Substitutions in a minibinder against vacuolar protein-sorting-associated protein 25

The binder covered a surface near the N-terminus of vacuolar protein-sorting-associated protein 25 (VPS25), a subunit of the ESCRT-II complex. There, aromatic and proline residues lay beside a largely polar loop and the start of the next helix. All structures and binding outcomes described here were computed, not measured.

Target sequence: MAEIEWPWQYSFPPFFTLQPHSDTRAKQLSAWKSLILEYYRITKQAIIDVREIHSSPLFNNTAINRKLPSEAVLLLLEELAKSGNASPLDKTKQRWLIYWHTLEEWGEIIYNWAQENGFCGSVCTLFELTQGEDTIDQEFYGLDTEILIRALKTLETNKKAELILFDDNQGVKFF

Starting binder, 64 residues: SERERIRRAIERILEIIEEMLEGINEIVEEYGPDELDEEIDNDLFSIYADLQEGKEALERLLRQ

A model of the two together, with the target as the first chain:
Amino acid sequence: MAEIEWPWQYSFPPFFTLQPHSDTRAKQLSAWKSLILEYYRITKQAIIDVREIHSSPLFNNTAINRKLPSEAVLLLLEELAKSGNASPLDKTKQRWLIYWHTLEEWGEIIYNWAQENGFCGSVCTLFELTQGEDTIDQEFYGLDTEILIRALKTLETNKKAELILFDDNQGVKFF
Amino acid sequence: SERERIRRAIERILEIIEEMLEGINEIVEEYGPDELDEEIDNDLFSIYADLQEGKEALERLLRQ
């Protein structure tokens, strides 16, 4: 599996302290947002749980004994949400979904695949999309089911797909 | 040739930048967040980031 290439900021101790001045903070936050999205893309993880952030090497660099404070992580999550790259799972805002493509971008990636491979007009199970033999080489292979459903809903809104959600079976029909 | 002289000059500048980066690293590694003034920490971050940007730009010139 692919390994993350840590940027120079990750080994620089001041990167883990929220910087007070706006210009420096903007560079710092931009770098953190890029790192968060790349880390989640490489590791295929879906959720940040704010109660457990320091168990992750992303926010806790033990080699330099530095941790990004929870305050900074929460700030980053709110900023990622504004750009369509995160949303909280519930009203408590303790767990957040991370989208290294926006939901609309994910929808377009999946739709283009369906169109190019002749799956329009038939029903695909959600399992076939993320775990099937036909998609093993696709970026959405292994995508979190909640993210997948939210992405497919953007296609449904644009009348490019119809979600078919039963208790035991979940599928989508592309148009 | 003139191109080779320019490339060597750029390489010397990169060496100086690396020494500056190392010097800043020594400060931020030796003095933890409780020991550095917040303004000094911010200024060192800003300087370090600018040096990294300059380093990357010079490295691009050498690849041409």

The binder's first helix rested on target F12, P13 and P14, and the loop after it reached target R66. Its second helix ran from target P20 and H21, past Q19, T24 and K27, to W8. Each candidate was made from the baseline, the best design up to that point, and compared with it.

1. Under F45→Q, predicted affinity fell sharply. Binder F45, in the second helix, had nestled among target F12, P14, F15, Q19, T24 and Q28. With glutamine the binder could not be placed reliably, probably because a flexible polar amide was a poor replacement for a ring in this partly aromatic pocket.

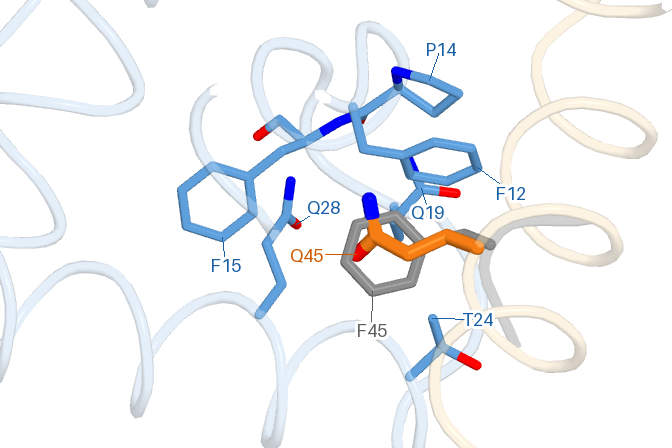
F45→Q among target F12, P14, F15, Q19, T24 and Q28, with the old side chain gray, the new one orange and target residues blue. Here and below, any dashes link polar atoms that lie close in one sampled model; the description keeps to bonds found in a majority of the models.

2. The E38→A/N42→D mutant was classified as affinity-enhancing in the prediction. In the second helix, alanine gave up most of the glutamate's packing on target P20. Binder D42 kept the asparagine's contacts, including hydrogen bonds to target Q19 and T24, and added a bond to the H21 backbone. Either substitution could have supplied the gain, and both entered the baseline.

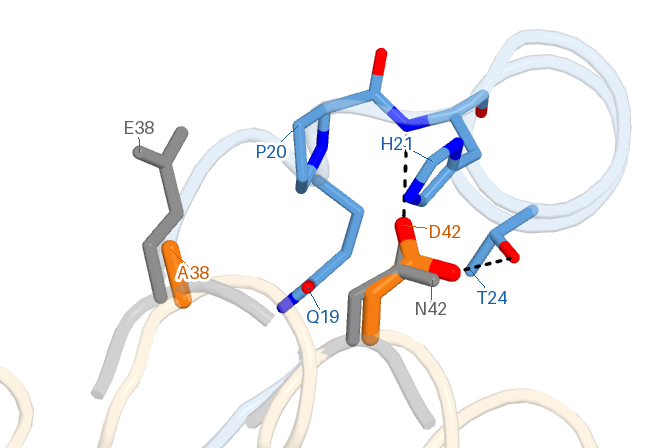
E38→A/N42→D beside target Q19, P20, H21 and T24.

3. With E39→K, the binder was predicted to underperform the baseline by a wide margin. Binder E39, in the second helix, had leaned on target H21 and hydrogen-bonded to it. Lysine reversed the charge and could not accept such a bond, either of which might explain why no dependable binding mode emerged.

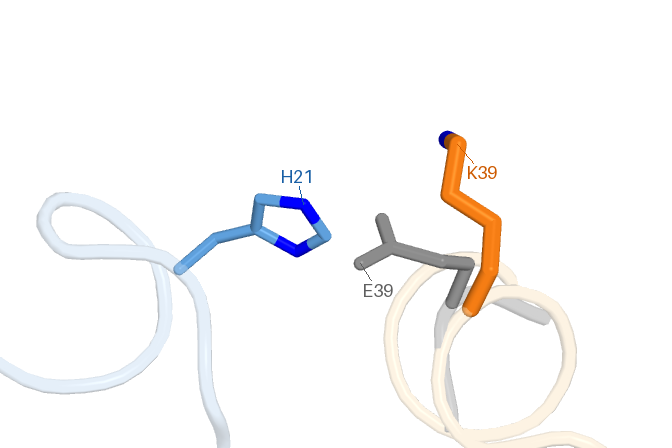
E39→K beside target H21.

4. In the E39→P variant, modelled recognition of the target was far poorer than in the baseline, and the binder's placement was uncertain. Proline removed the carboxylate facing target H21 and may also have distorted the helix.

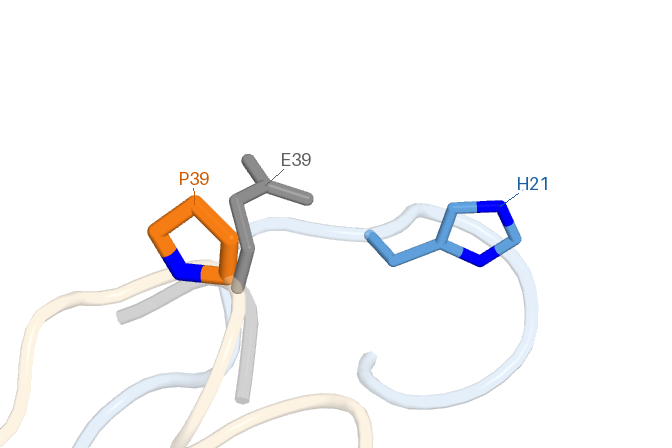
E39→P beside target H21.

5. Under D41→F, computed affinity dropped steeply. Binder D41, in the second helix, had sat against target P14 and hydrogen-bonded to Q19. The candidate gave no trustworthy complex, so crowding by the much larger ring was only a possible explanation.

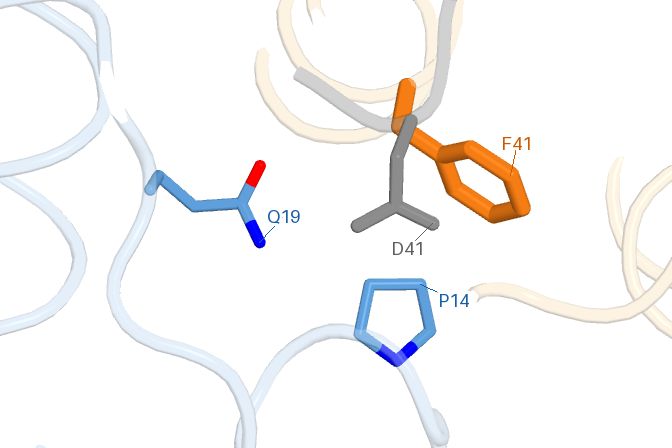
D41→F beside target P14 and Q19.

6. The A38→Y/Y48→R mutant was predicted to be affinity-reducing. Binder Y38 pressed against target P20, while R48, farther along the second helix, kept the tyrosine's contacts with target W8 and F12. Arginine may have matched those rings less well, but added bulk at position 38 could equally have been responsible.

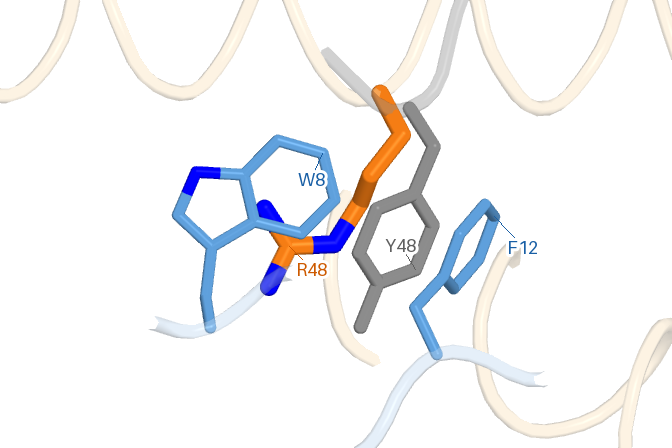
Y48→R beside target W8 and F12.

7. With A38→G/E39→D, the binder was expected to perform like the baseline, which was retained. Glycine, like alanine, only grazed target Q19 and P20. The shorter D39 lost the hydrogen bond and packing with target H21 and merely brushed P20. Set against lysine and proline, this suggested that negative charge mattered more here than the bond itself.

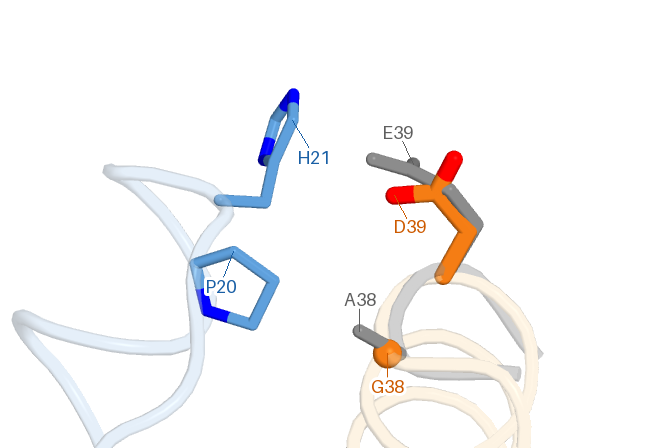
A38→G/E39→D beside target P20 and H21.

8. In the E39→T variant, predicted recognition was much poorer than in the baseline. No reliable arrangement was found once threonine replaced the glutamate that had engaged target H21. A neutral hydroxyl apparently could not stand in for an acid, although threonine's low helix propensity may have contributed.

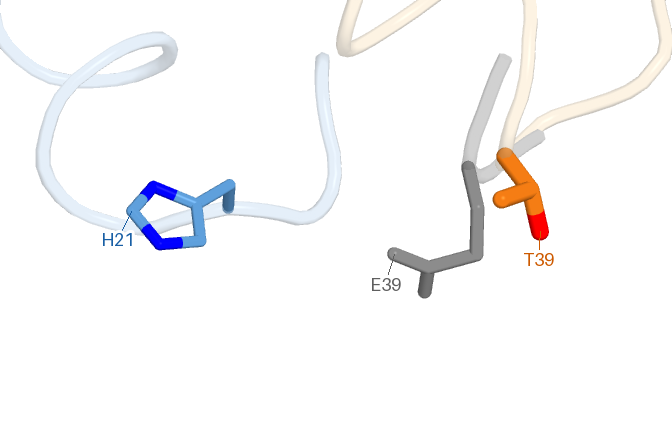
E39→T beside target H21.

9. Under F45→Y, predicted affinity rose, and the candidate became the baseline. Tyrosine met the same target residues as phenylalanine: F12, P14, F15, Q19, T24 and Q28. Its hydroxyl may have suited the pocket's polar side, but no new hydrogen bond appeared to account for the gain.

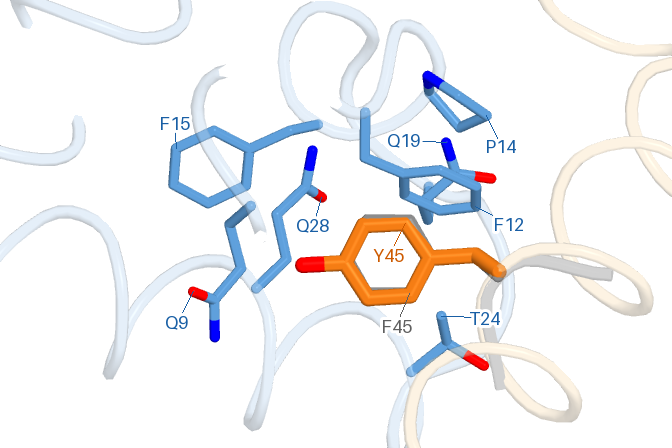
F45→Y among target Q9, F12, P14, F15, Q19, T24 and Q28.

10. The D41→F/Y48→A mutant was computed to be affinity-reducing. Binder F41 lay against target P14 without the aspartate's hydrogen bond to Q19. Binder A48 still reached target W8 and F12, though alanine offered far less surface. The earlier result for F41 made it a plausible cause, without ruling out the lost ring at position 48.

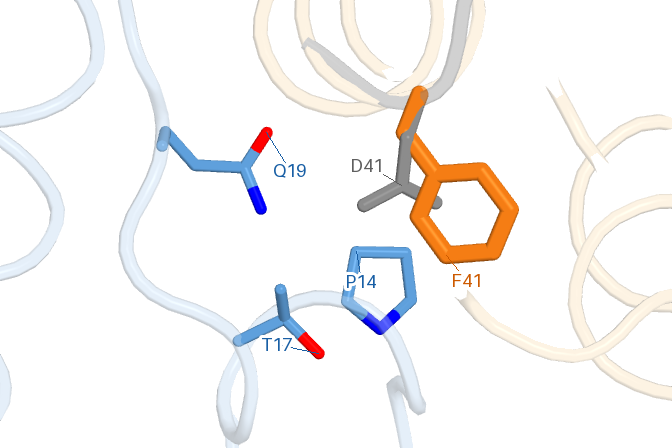
D41→F beside target P14, T17 and Q19.

11. With E29→S, the binder was predicted to outperform the baseline, and serine was carried forward. This first-helix position only skimmed target P13 before and after. In the binder's loop, however, Y31 gained a backbone hydrogen bond to target R66, and P33 settled against that arginine. The benefit may therefore have been indirect, through the seating of the loop.

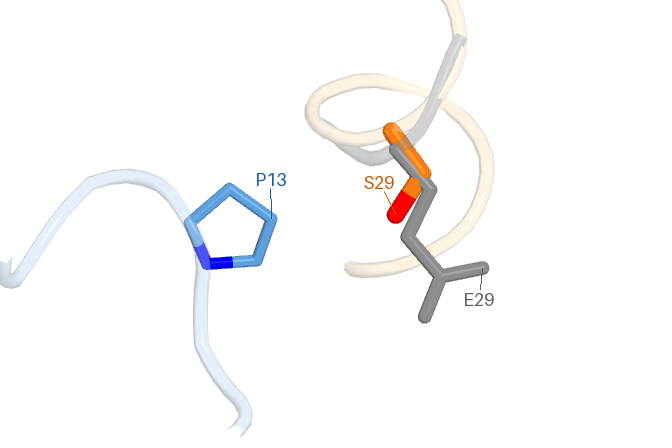
E29→S beside target P13.

12. In the G32→A/A38→V variant, modelled recognition was poorer than in the baseline. Binder loop position 32 stayed in marginal contact with target R66, while V38 moved into contact with target P20. As with tyrosine there, extra packing came with no overall benefit. Valine's branching may have disfavored the helix, or the loop may have lost useful flexibility.

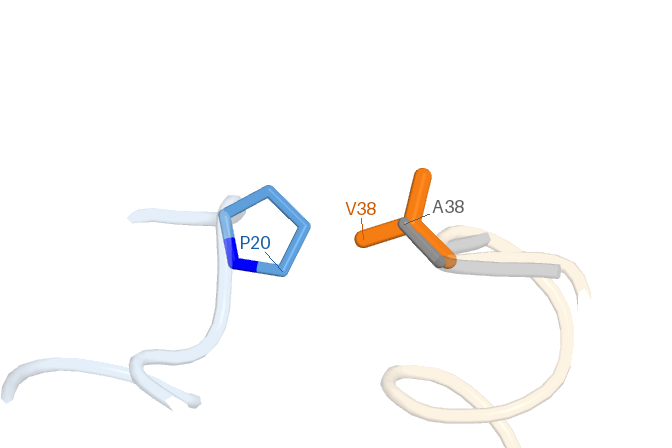
A38→V beside target P20.

13. Under Y45→L/Q52→E, expected affinity fell greatly. Leucine lost target F15 and Q28 and picked up W8, which second-helix position 52 contacted before and after. New packing of binder N25 on target F12 and binder D42 on target Q19 did not compensate. A poorly filled pocket seemed likely, although the new charge beside W8 could also have hurt.

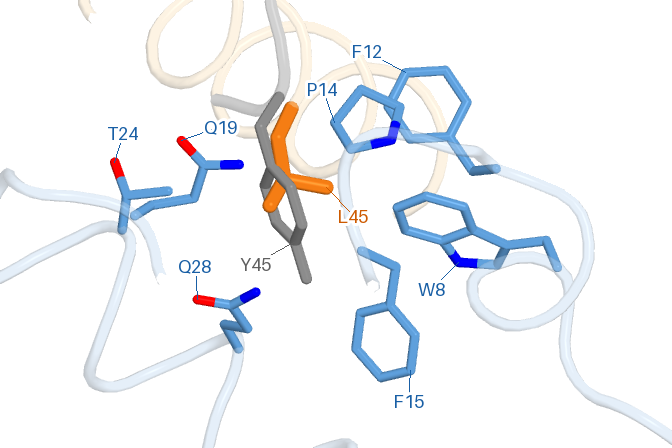
Y45→L among target W8, F12, P14, F15, Q19, T24 and Q28.

14. The N25→L/D41→V mutant was predicted to be affinity-enhancing and became the baseline. In the first helix, leucine rested on target F12, which asparagine had scarcely reached. Valine kept the contact with target P14 but gave up the hydrogen bond to Q19. Binder I24 also left target F12, and binder D42 lost its backbone hydrogen bond to target Q19. Better nonpolar coverage may have outweighed these losses, though neither substitution was tested alone.

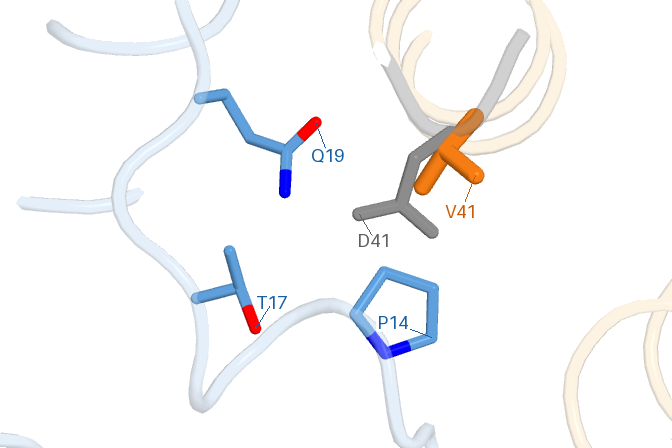
D41→V beside target P14, T17 and Q19.

15. With D42→N/E56→A, the binder's computed performance was close to that of the baseline, and neither change was kept. Asparagine retained the aspartate's contacts, including the bond to the target H21 backbone, and restored the backbone hydrogen bond to Q19. Alanine removed a faint second-helix contact with target W8. Charge at binder position 42 thus appeared dispensable in this background.

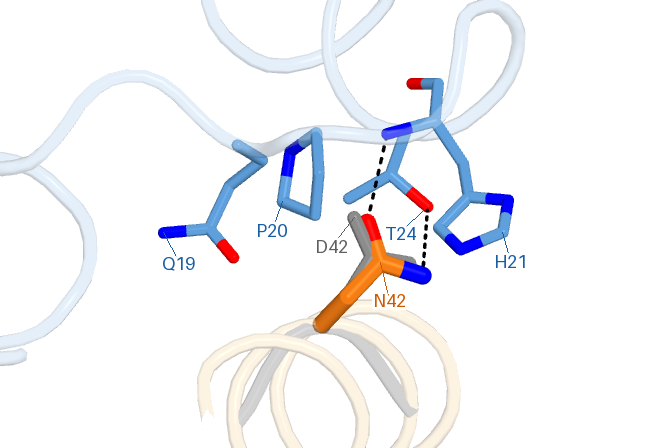
D42→N beside target Q19, P20, H21 and T24.

16. In the G32→E/V41→Q variant, predicted recognition about equalled that of the baseline, which stood. Binder E32 remained at the fringe of target R66, suggesting that glycine was not essential in the loop. Glutamine contacted target Q19 as well as P14, and binder D42 regained its backbone bond to Q19, without evident net benefit.

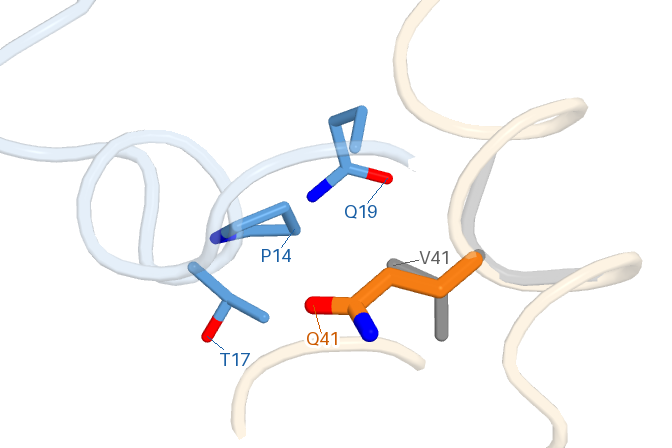
V41→Q beside target P14, T17 and Q19.

17. Under V28→T/E56→A, modelled affinity held steady, and the baseline was unchanged. In the first helix, threonine kept the valine's contact with target P14, lost F12 and P13, and formed a backbone hydrogen bond to R66. Binder I24 returned to target F12, while position 56 again lost its light contact with target W8. These gains and losses may have cancelled.

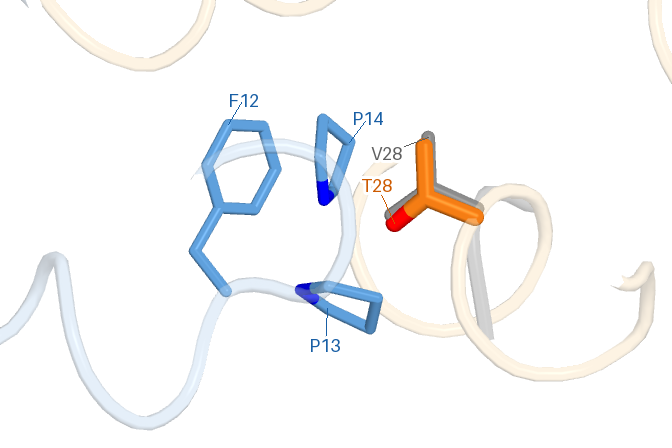
V28→T beside target F12, P13 and P14.

The best design was candidate 14, which carried N25→L/E29→S/E38→A/D41→V/N42→D/F45→Y. It was predicted to bind far better than the starting design, and its interface was modelled with confidence.

Final sequence: SERERIRRAIERILEIIEEMLEGILEIVSEYGPDELDAEIVDDLYSIYADLQEGKEALERLLRQ

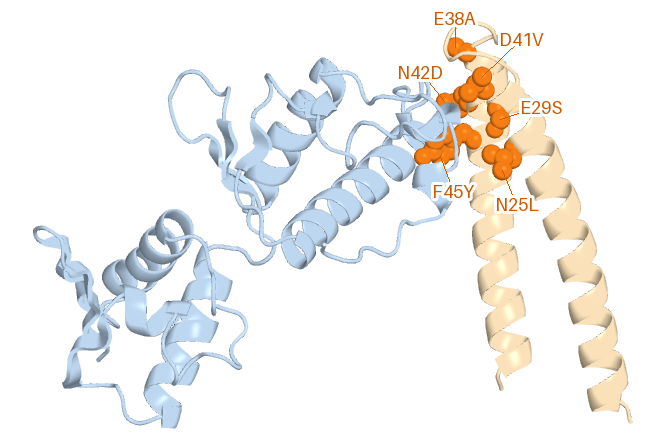
The final complex, with the target pale blue, the binder pale orange and the side chains that differ from the start as orange spheres.

Overall, the predictions favored an aromatic anchor at binder position 45, preferably tyrosine, in the pocket around target F12, P14 and F15. They also favored an acid at position 39, near target H21, and aspartate or asparagine at 42 to bond with target T24 and the H21 backbone. Nonpolar binder L25, V28 and V41 covered target F12 to P14, although candidates with threonine at 28 or glutamine at 41 did about as well. Serine was preferred to glutamate at 29, near the binder loop that met target R66. Binder Y48, A49 and Q52 covered target W8, and binder D50 formed a salt bridge with target K27, but their individual contributions were not isolated.

The predictions argued against removing the ring at binder position 45, removing the acid at 39 or placing phenylalanine at 41. Less certainly, because the evidence came from paired substitutions, they favored keeping position 38 small and position 48 aromatic.